Q: The target is a CBS domain-containing protein from Actinomycetes: MTPTRPRTVADVMLSTPKTHGPDATAGDLRALFRDDHVHVALVVDAGRLLAVVDRDDVCTAPDDTPAAACGAGAERSVTPGEDVEVLRRRMREQGSRRYAVVDEDGMLLGLLCLKRSGRGFCSDADVADRAAERRCAG

The starting binder is a nanobody: QVQLVESGGGLVQPGGSLRLSCAASRSVSSLLLVGWYRQAPGKERESVASHVIGGSPKYADSVKGRFTISRDNAKNTVYLQMNSLKPEDTAVYYCTTKEFRSSRLSWGQGTQVTVSS

Co-folded model of the target and the binder:
């Protein structure tokens, strides 16, 4: 018998998401979010995740606000071993589309990105295709 | 939940100095962000100084060169050294922190600083 384990977050996550250093500001991220394809920013120090920041987190923040003071940490993070189907249902129920993936020490491993349809997760190829299109309708 | 208690406020003449202290219920070396905000009467609360772990201290333009934020791990305390105080610095000063486990800043109750002739 060949055991087939349930798919996990590690199986479907983007493994090389872009990151920003601890000195990033709300102004830096607001400029970044002018690109409609960018939905979250990951603030990291020496591999350790400090914050997961979305558009709404920086919408009204003064430009020089530390990006790490915006957004959330553990509330927007999951572990690589978590069952993907269980998590997909939770994300749909909560309206959440992005989670940082961290290990038990809080080190960033990847980014889980739920497709708008809610039926699957964005791959590296999906991200490349969106960049090639530049933008879809805003 | 991190608890924060500020002290060291008071009345001071222009040009004077004060050091604000903020005692934390958790080790300050493990806090993601520490900071000081202030609120003057009738104004919005504004950031004065902050320090994100791994980064450099940051200051509002109005206080650069006069204020210094620091952490004292042995005393579990965050400080704000305020020099060359001006009447415009009059406000209630709040210590803040953020832990990775929380989506929100934790706040102290505030300490009053009054700069007046």

Where do they meet?

A: Mostly on target loops, around Pro22, Asp23, Pro66 and Cys70 to Glu75, along with Leu49 and Leu50 on a strand and Ala68 and Ala69 in a helix. The site offers nonpolar surface and backbone groups available for hydrogen bonding. Numbering runs sequentially along each chain, without an antibody scheme. None of these binders has been made or tested; all structures and outcomes are predictions.

Q: What do Leu33→Phe in the binder's CDR1 and Ser103→Leu in its CDR3 do?

A: The variant is expected to be a far weaker binder, so the starting design remains the incumbent, the best so far. Leu33 rests against target Pro66 and Ala69, and Ser103 hydrogen-bonds to target Glu75. The ring may crowd the first spot, and leucine lacks a hydroxyl for the second, but there is no reliable pose to check.

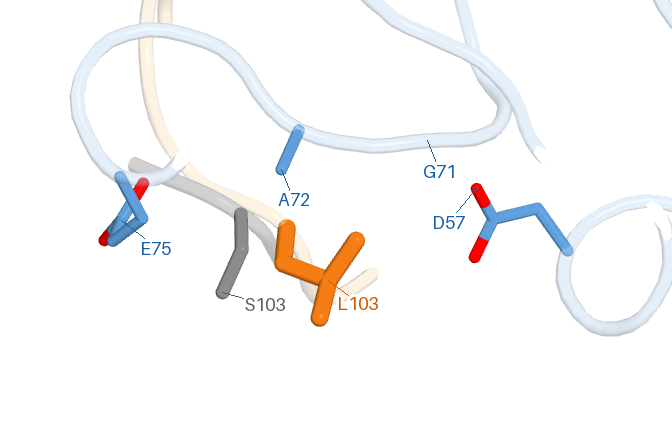
Ser103→Leu near target Gly71, Ala72 and Glu75, with the old side chain gray, the new one orange and target residues blue. Dashes in these pictures mark polar contacts in a single prediction; the discussion ignores those that don't recur across predictions.

Q: And Ser56→Ala alone, in CDR2?

A: It underperforms in silico. Ser56 makes a backbone hydrogen bond to target Asp23, which alanine could in principle keep, so that contact does not explain the loss. Where the variant sits is uncertain.

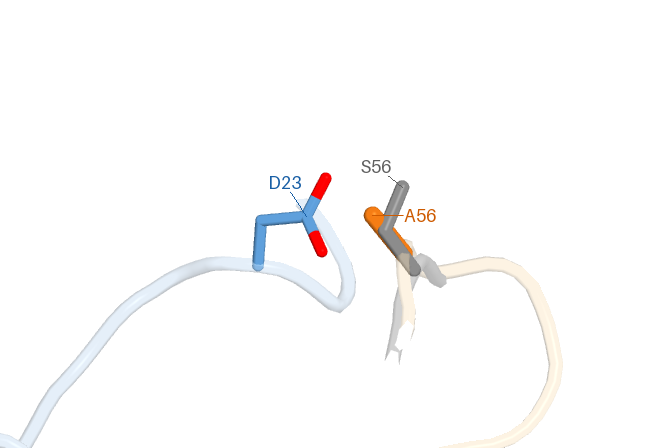
Ser56→Ala beside target Asp23.

Q: How about Lys58→Ser in CDR2 with Ser103→Thr?

A: That pair is far inferior by the score, and cannot be placed with confidence. Serine probably falls short of target Asp23, which Lys58 lies against. Threonine keeps a hydroxyl for target Glu75 but adds a branch. Either replacement could be responsible.

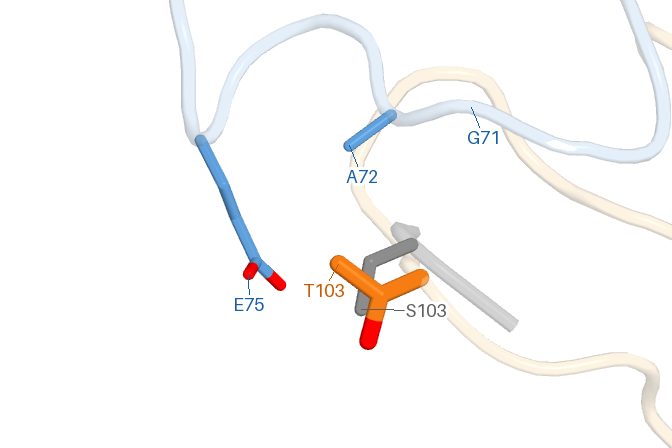
Ser103→Thr with target Gly71, Ala72 and Glu75.

Q: What about two CDR3 replacements, Phe100→Leu and Ser103→Val?

A: The variant underperforms heavily in silico. Phe100 covers target Leu49, Leu50, Gly73 and Ala74, and shares a backbone-to-backbone hydrogen bond with Ala74. Leucine offers less flat surface, and valine cannot reproduce serine's bond to target Glu75. Both are plausible costs, though the new contacts are unresolved.

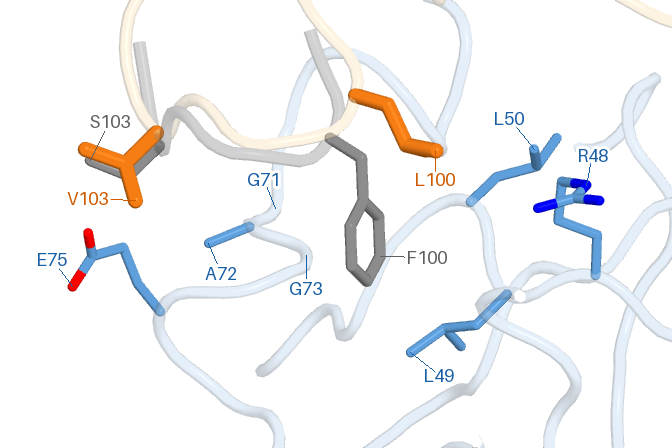
Phe100→Leu and Ser103→Val among target Leu49, Leu50, Gly73 and Glu75.

Q: Suppose CDR2 takes Val52→Trp and Lys58→Arg.

A: A much weaker binder is expected, with no dependable pose. Val52 nestles among target Pro22, Pro66 and Ala68, where an indole may be too large. Arginine preserves the positive charge near target Asp23 and looks the milder change, but this variant cannot separate them.

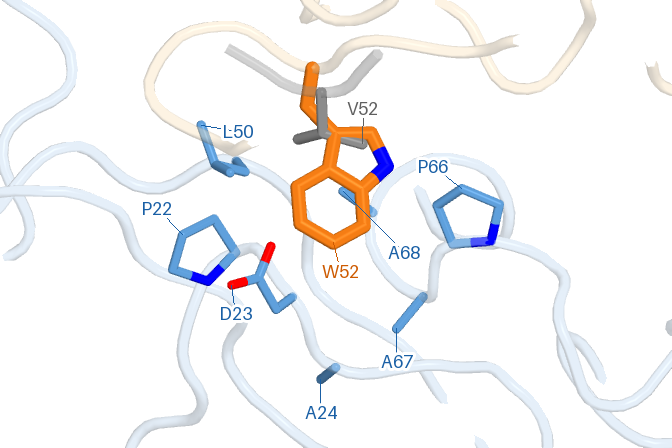
Val52→Trp near target Pro22, Pro66 and Ala68.

Q: What happens with Ser50→Thr in CDR2 and Lys98→Tyr in CDR3?

A: This variant outperforms the starting design in silico and becomes the incumbent. Ser50 only grazes target Pro66, whereas threonine, with its extra methyl, settles against it. Lys98 hydrogen-bonds to the target backbone at Ala68, Cys70 and Gly71; tyrosine bonds instead to the backbone of Leu50 and Gly73. The binder's Ser103 also loses its bond to target Glu75. Neither replacement can be credited alone.

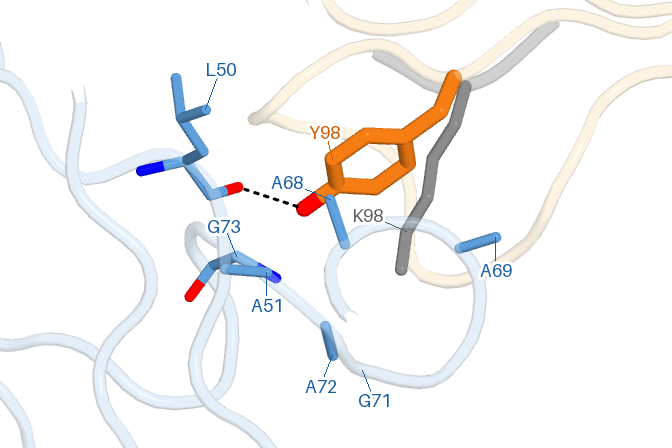
Lys98→Tyr with target Leu50, Ala68, Gly71 and Gly73.

Q: From there, what of Tyr98→Phe with Phe100→Leu?

A: By the score it is far inferior, and its placement is unclear. Phenylalanine at 98 lacks the hydroxyl for bonding to the backbone of target Leu50 and Gly73, while leucine at 100 removes the ring from the same patch. Polar and nonpolar contacts may suffer together.

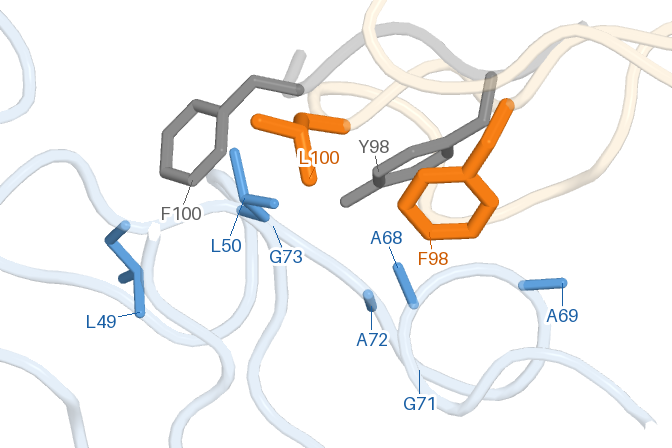
Tyr98→Phe and Phe100→Leu, overlaid on the earlier design's pose, with target Leu49, Leu50 and Gly73.

Q: And Phe100→Leu with its neighbor's replacement, Arg101→Tyr?

A: This also underperforms by a wide margin in silico, without a trustworthy pose. Arg101 merely brushes target Ala74, whereas Phe100 spreads from the target leucines to Ala74. Leu100 recurs in large losses, which casts suspicion on it, although it never appears alone.

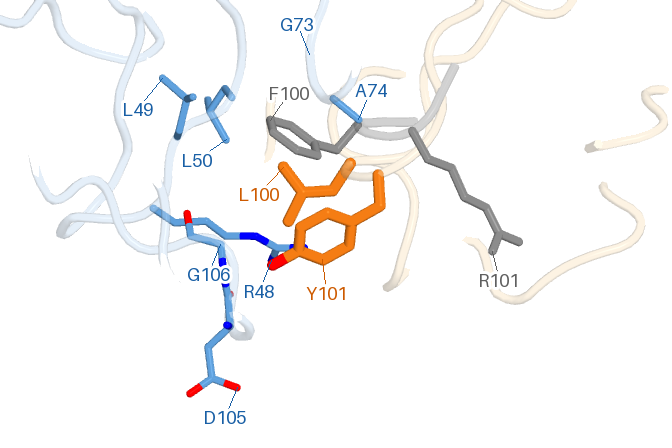
Phe100→Leu and Arg101→Tyr, overlaid on the earlier design's pose, near target Leu49, Leu50 and Ala74.

Q: What does Leu32→Phe in CDR1 do by itself?

A: It is expected to give a far weaker binder, so the incumbent stands. Leu32 leans on target Leu50, and the phenylalanine variant has no convincing placement. Since the binder's Tyr98 also reaches Leu50, the two rings may compete for room.

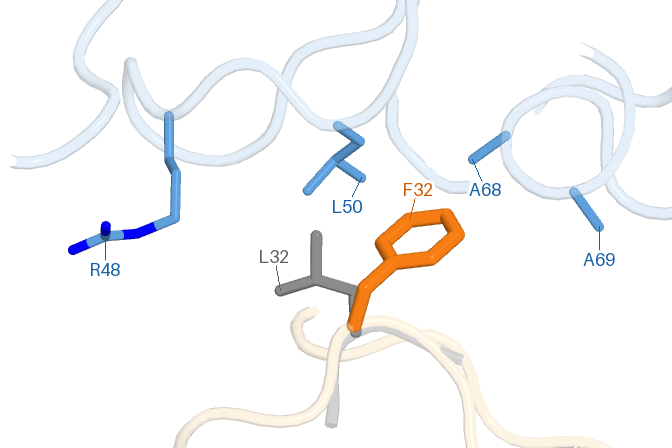
Leu32→Phe beside target Leu50, Ala68 and Ala69.

Q: And Leu32→Phe together with Tyr98→Lys?

A: That variant is superior by the score and takes over as incumbent, carrying Phe32, Thr50 and Lys98. Phe32 contacts target Leu50, as leucine does. Lys98 trades tyrosine's bonds for ones to the backbone of target Ala69 and Gly71, and lies along Ala69. Elsewhere, the binder's Lys58 goes from simple contact with target Asp23 to a salt bridge.

Only position 98 distinguishes this from the preceding variant, so with Phe32 present the predictions strongly prefer lysine to tyrosine. Perhaps the slender, flexible chain leaves space for the ring.

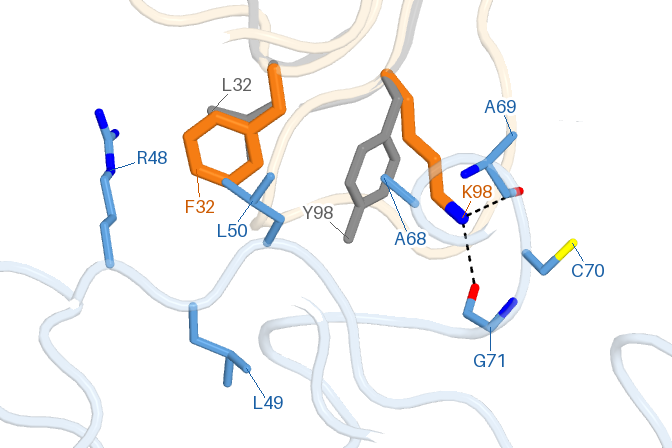
Leu32→Phe and Tyr98→Lys with target Leu50, Ala69 and Gly71.

Q: How do Ser56→Tyr and Lys98→Arg fare?

A: In silico, they greatly underperform the incumbent. Tyr56 keeps the backbone bond to target Asp23, and Arg98 bonds to the target backbone all along Ala68 to Gly71. However, lysine's packing against Ala69 goes, and the binder's Lys58 exchanges its salt bridge for a bond to the Asp23 backbone. These contacts do not readily explain so large a drop; a wider hydrogen-bond network is no guarantee of improvement.

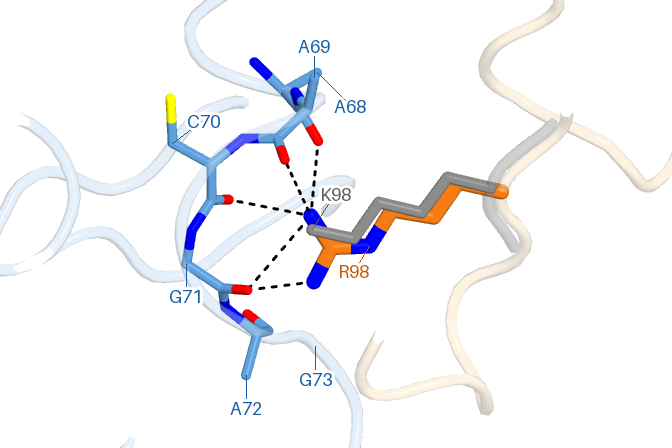
Lys98→Arg alongside target Ala68, Ala69, Cys70 and Gly71.

Q: What about Lys58→Arg on its own?

A: It is expected to be a stronger binder, and Arg58 joins the incumbent. The salt bridge with target Asp23 gives way to a hydrogen bond to that residue's backbone, and the binder's Ser103 stops touching target Glu75. The gain belongs to this replacement, though its cause is not obvious. Arginine's longer reach and planar head may suit this loop.

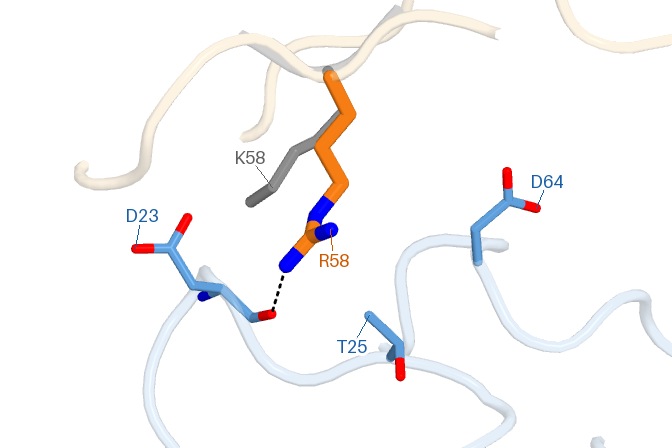
Lys58→Arg near target Asp23, Thr25 and Asp64.

Q: What follows from Ile53→Lys in CDR2 plus Phe100→Asn?

A: The result is far inferior by the score. Ile53 and Phe100 both press against target Leu50. No firm pose emerges, but charged and polar groups would presumably pay to shed water beside a leucine side chain that offers no hydrogen bond in return.

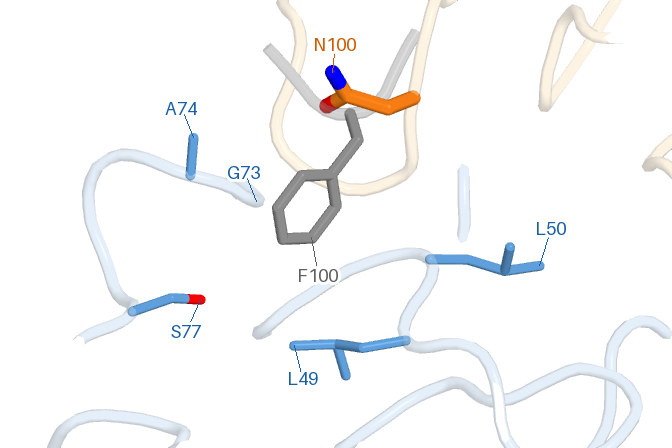
Phe100→Asn, overlaid on the earlier design's pose, with target Leu49, Leu50, Gly73 and Ala74.

Q: And Val28→Ile with Val34→Ile, in CDR1?

A: The variant is about level with the incumbent in silico, and neither replacement is kept. Neither position touches the target consistently, before or after, which may be why slightly larger side chains matter little.

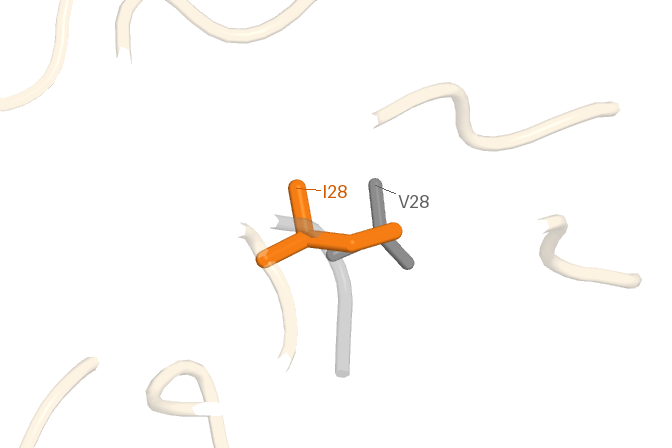
Val28→Ile, with no target residue near enough to draw.

Q: What if Ile53→Lys comes with Arg58→Lys?

A: It is expected to be a much weaker binder, of uncertain orientation. Returning to lysine beside target Asp23 undoes an earlier gain, yet Lys58 is compatible with a defined pose in previous incumbents. That suggests an added cost from bringing a charge to target Leu50 in place of Ile53.

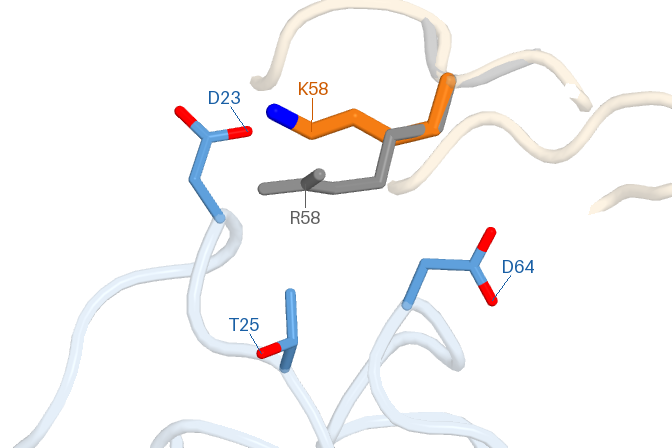
Arg58→Lys, overlaid on the earlier design's pose, near target Asp23, Thr25 and Asp64.

Q: How does Arg58→Trp with Lys98→Gln compare?

A: It underperforms severely in silico, and its contacts cannot be assigned. Both replacements remove a positive charge, one by the backbone of target Asp23, the other by that of Ala69 and Gly71. Bulky tryptophan and shorter glutamine may be unable to maintain those hydrogen bonds.

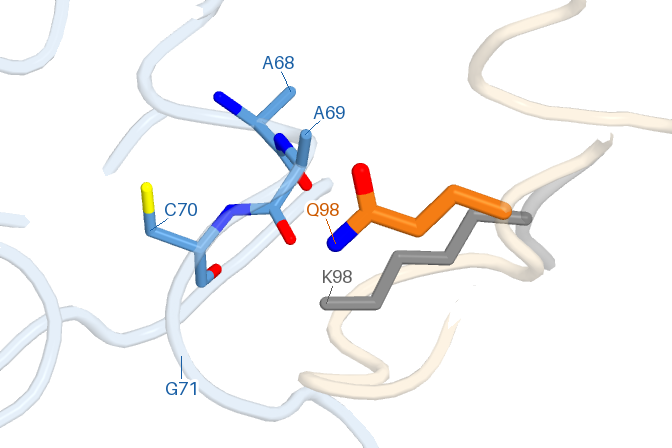
Lys98→Gln, overlaid on the earlier design's pose, with target Ala68 through Gly71.

Q: And Arg58→Asp with Arg101→Leu?

A: By the score, that is far inferior. Aspartate replaces a hydrogen-bond donor with a negative charge near target Asp23, so repulsion is plausible, though the pose is too uncertain to show it. Arg101 has only marginal contact with target Ala74, but its loss could contribute.

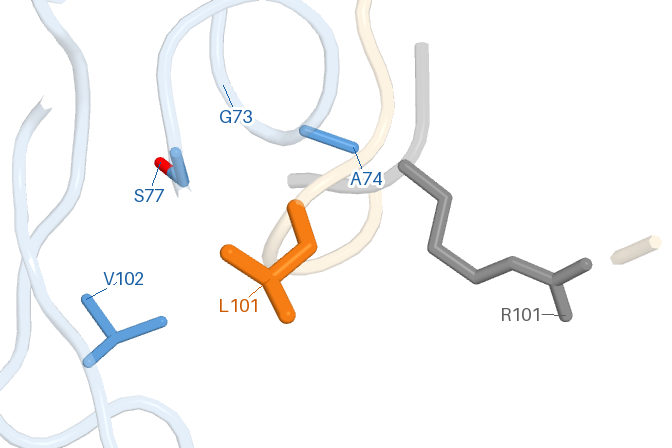
Arg101→Leu near target Gly73, Ala74 and Ser77.

Q: What do Lys98→Thr and Phe100→His give?

A: A weaker binder is expected, and the incumbent stays. The nanobody adopts a different pose, in which neither new residue holds a steady contact. Threonine may be too short to reach target Ala69 and Gly71, and histidine too polar for target Leu49 and Leu50.

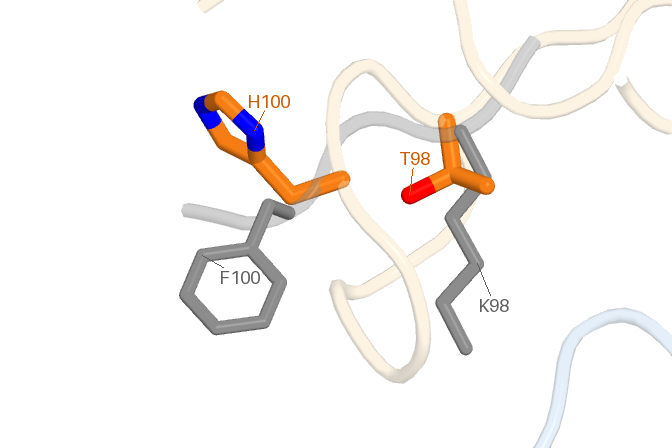
Lys98→Thr and Phe100→His, with the old binder overlaid on the new pose and no target residue near enough to draw.

Q: Which design is best overall?

A: The one carrying Leu32→Phe, Ser50→Thr and Lys58→Arg: QVQLVESGGGLVQPGGSLRLSCAASRSVSSLFLVGWYRQAPGKERESVATHVIGGSPRYADSVKGRFTISRDNAKNTVYLQMNSLKPEDTAVYYCTTKEFRSSRLSWGQGTQVTVSS

It is expected to be a far stronger binder than the starting design, and its interface is predicted with moderate confidence.

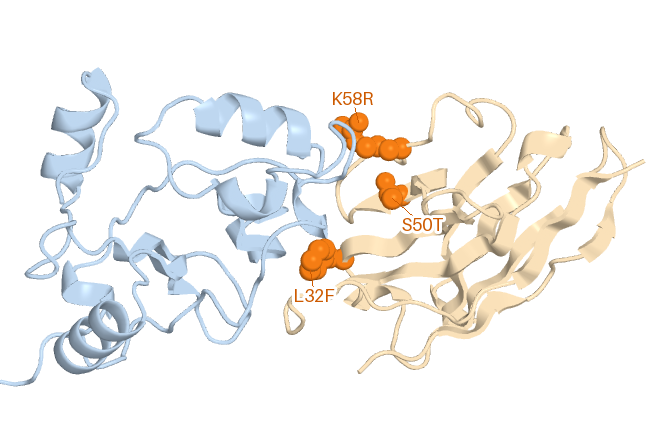
The whole final complex, with the target pale blue, the binder pale orange and side chains that differ from the start as orange spheres.

Q: So what does this target want from a binder?

A: The predictions favor nonpolar cover for target Leu50, supplied by the binder's Phe32, Ile53 and Phe100, with Phe100 also reaching Leu49, Gly73 and Ala74. Around target Pro66 they favor modest side chains: Leu33, Thr50 and Val52. The polar contacts go largely to the target's backbone, from long, positive side chains: Arg58 to Asp23, and Lys98 to Ala69 and Gly71. Serine is preferred to alanine at binder position 56.

They disfavor pairing Phe32 with Tyr98, so those positions are best chosen together. On the less direct evidence of paired replacements, they also argue against large rings at 33 or 52, lysine at 53, losing the positive charge at 58, and exchanging Phe100 for something smaller or more polar.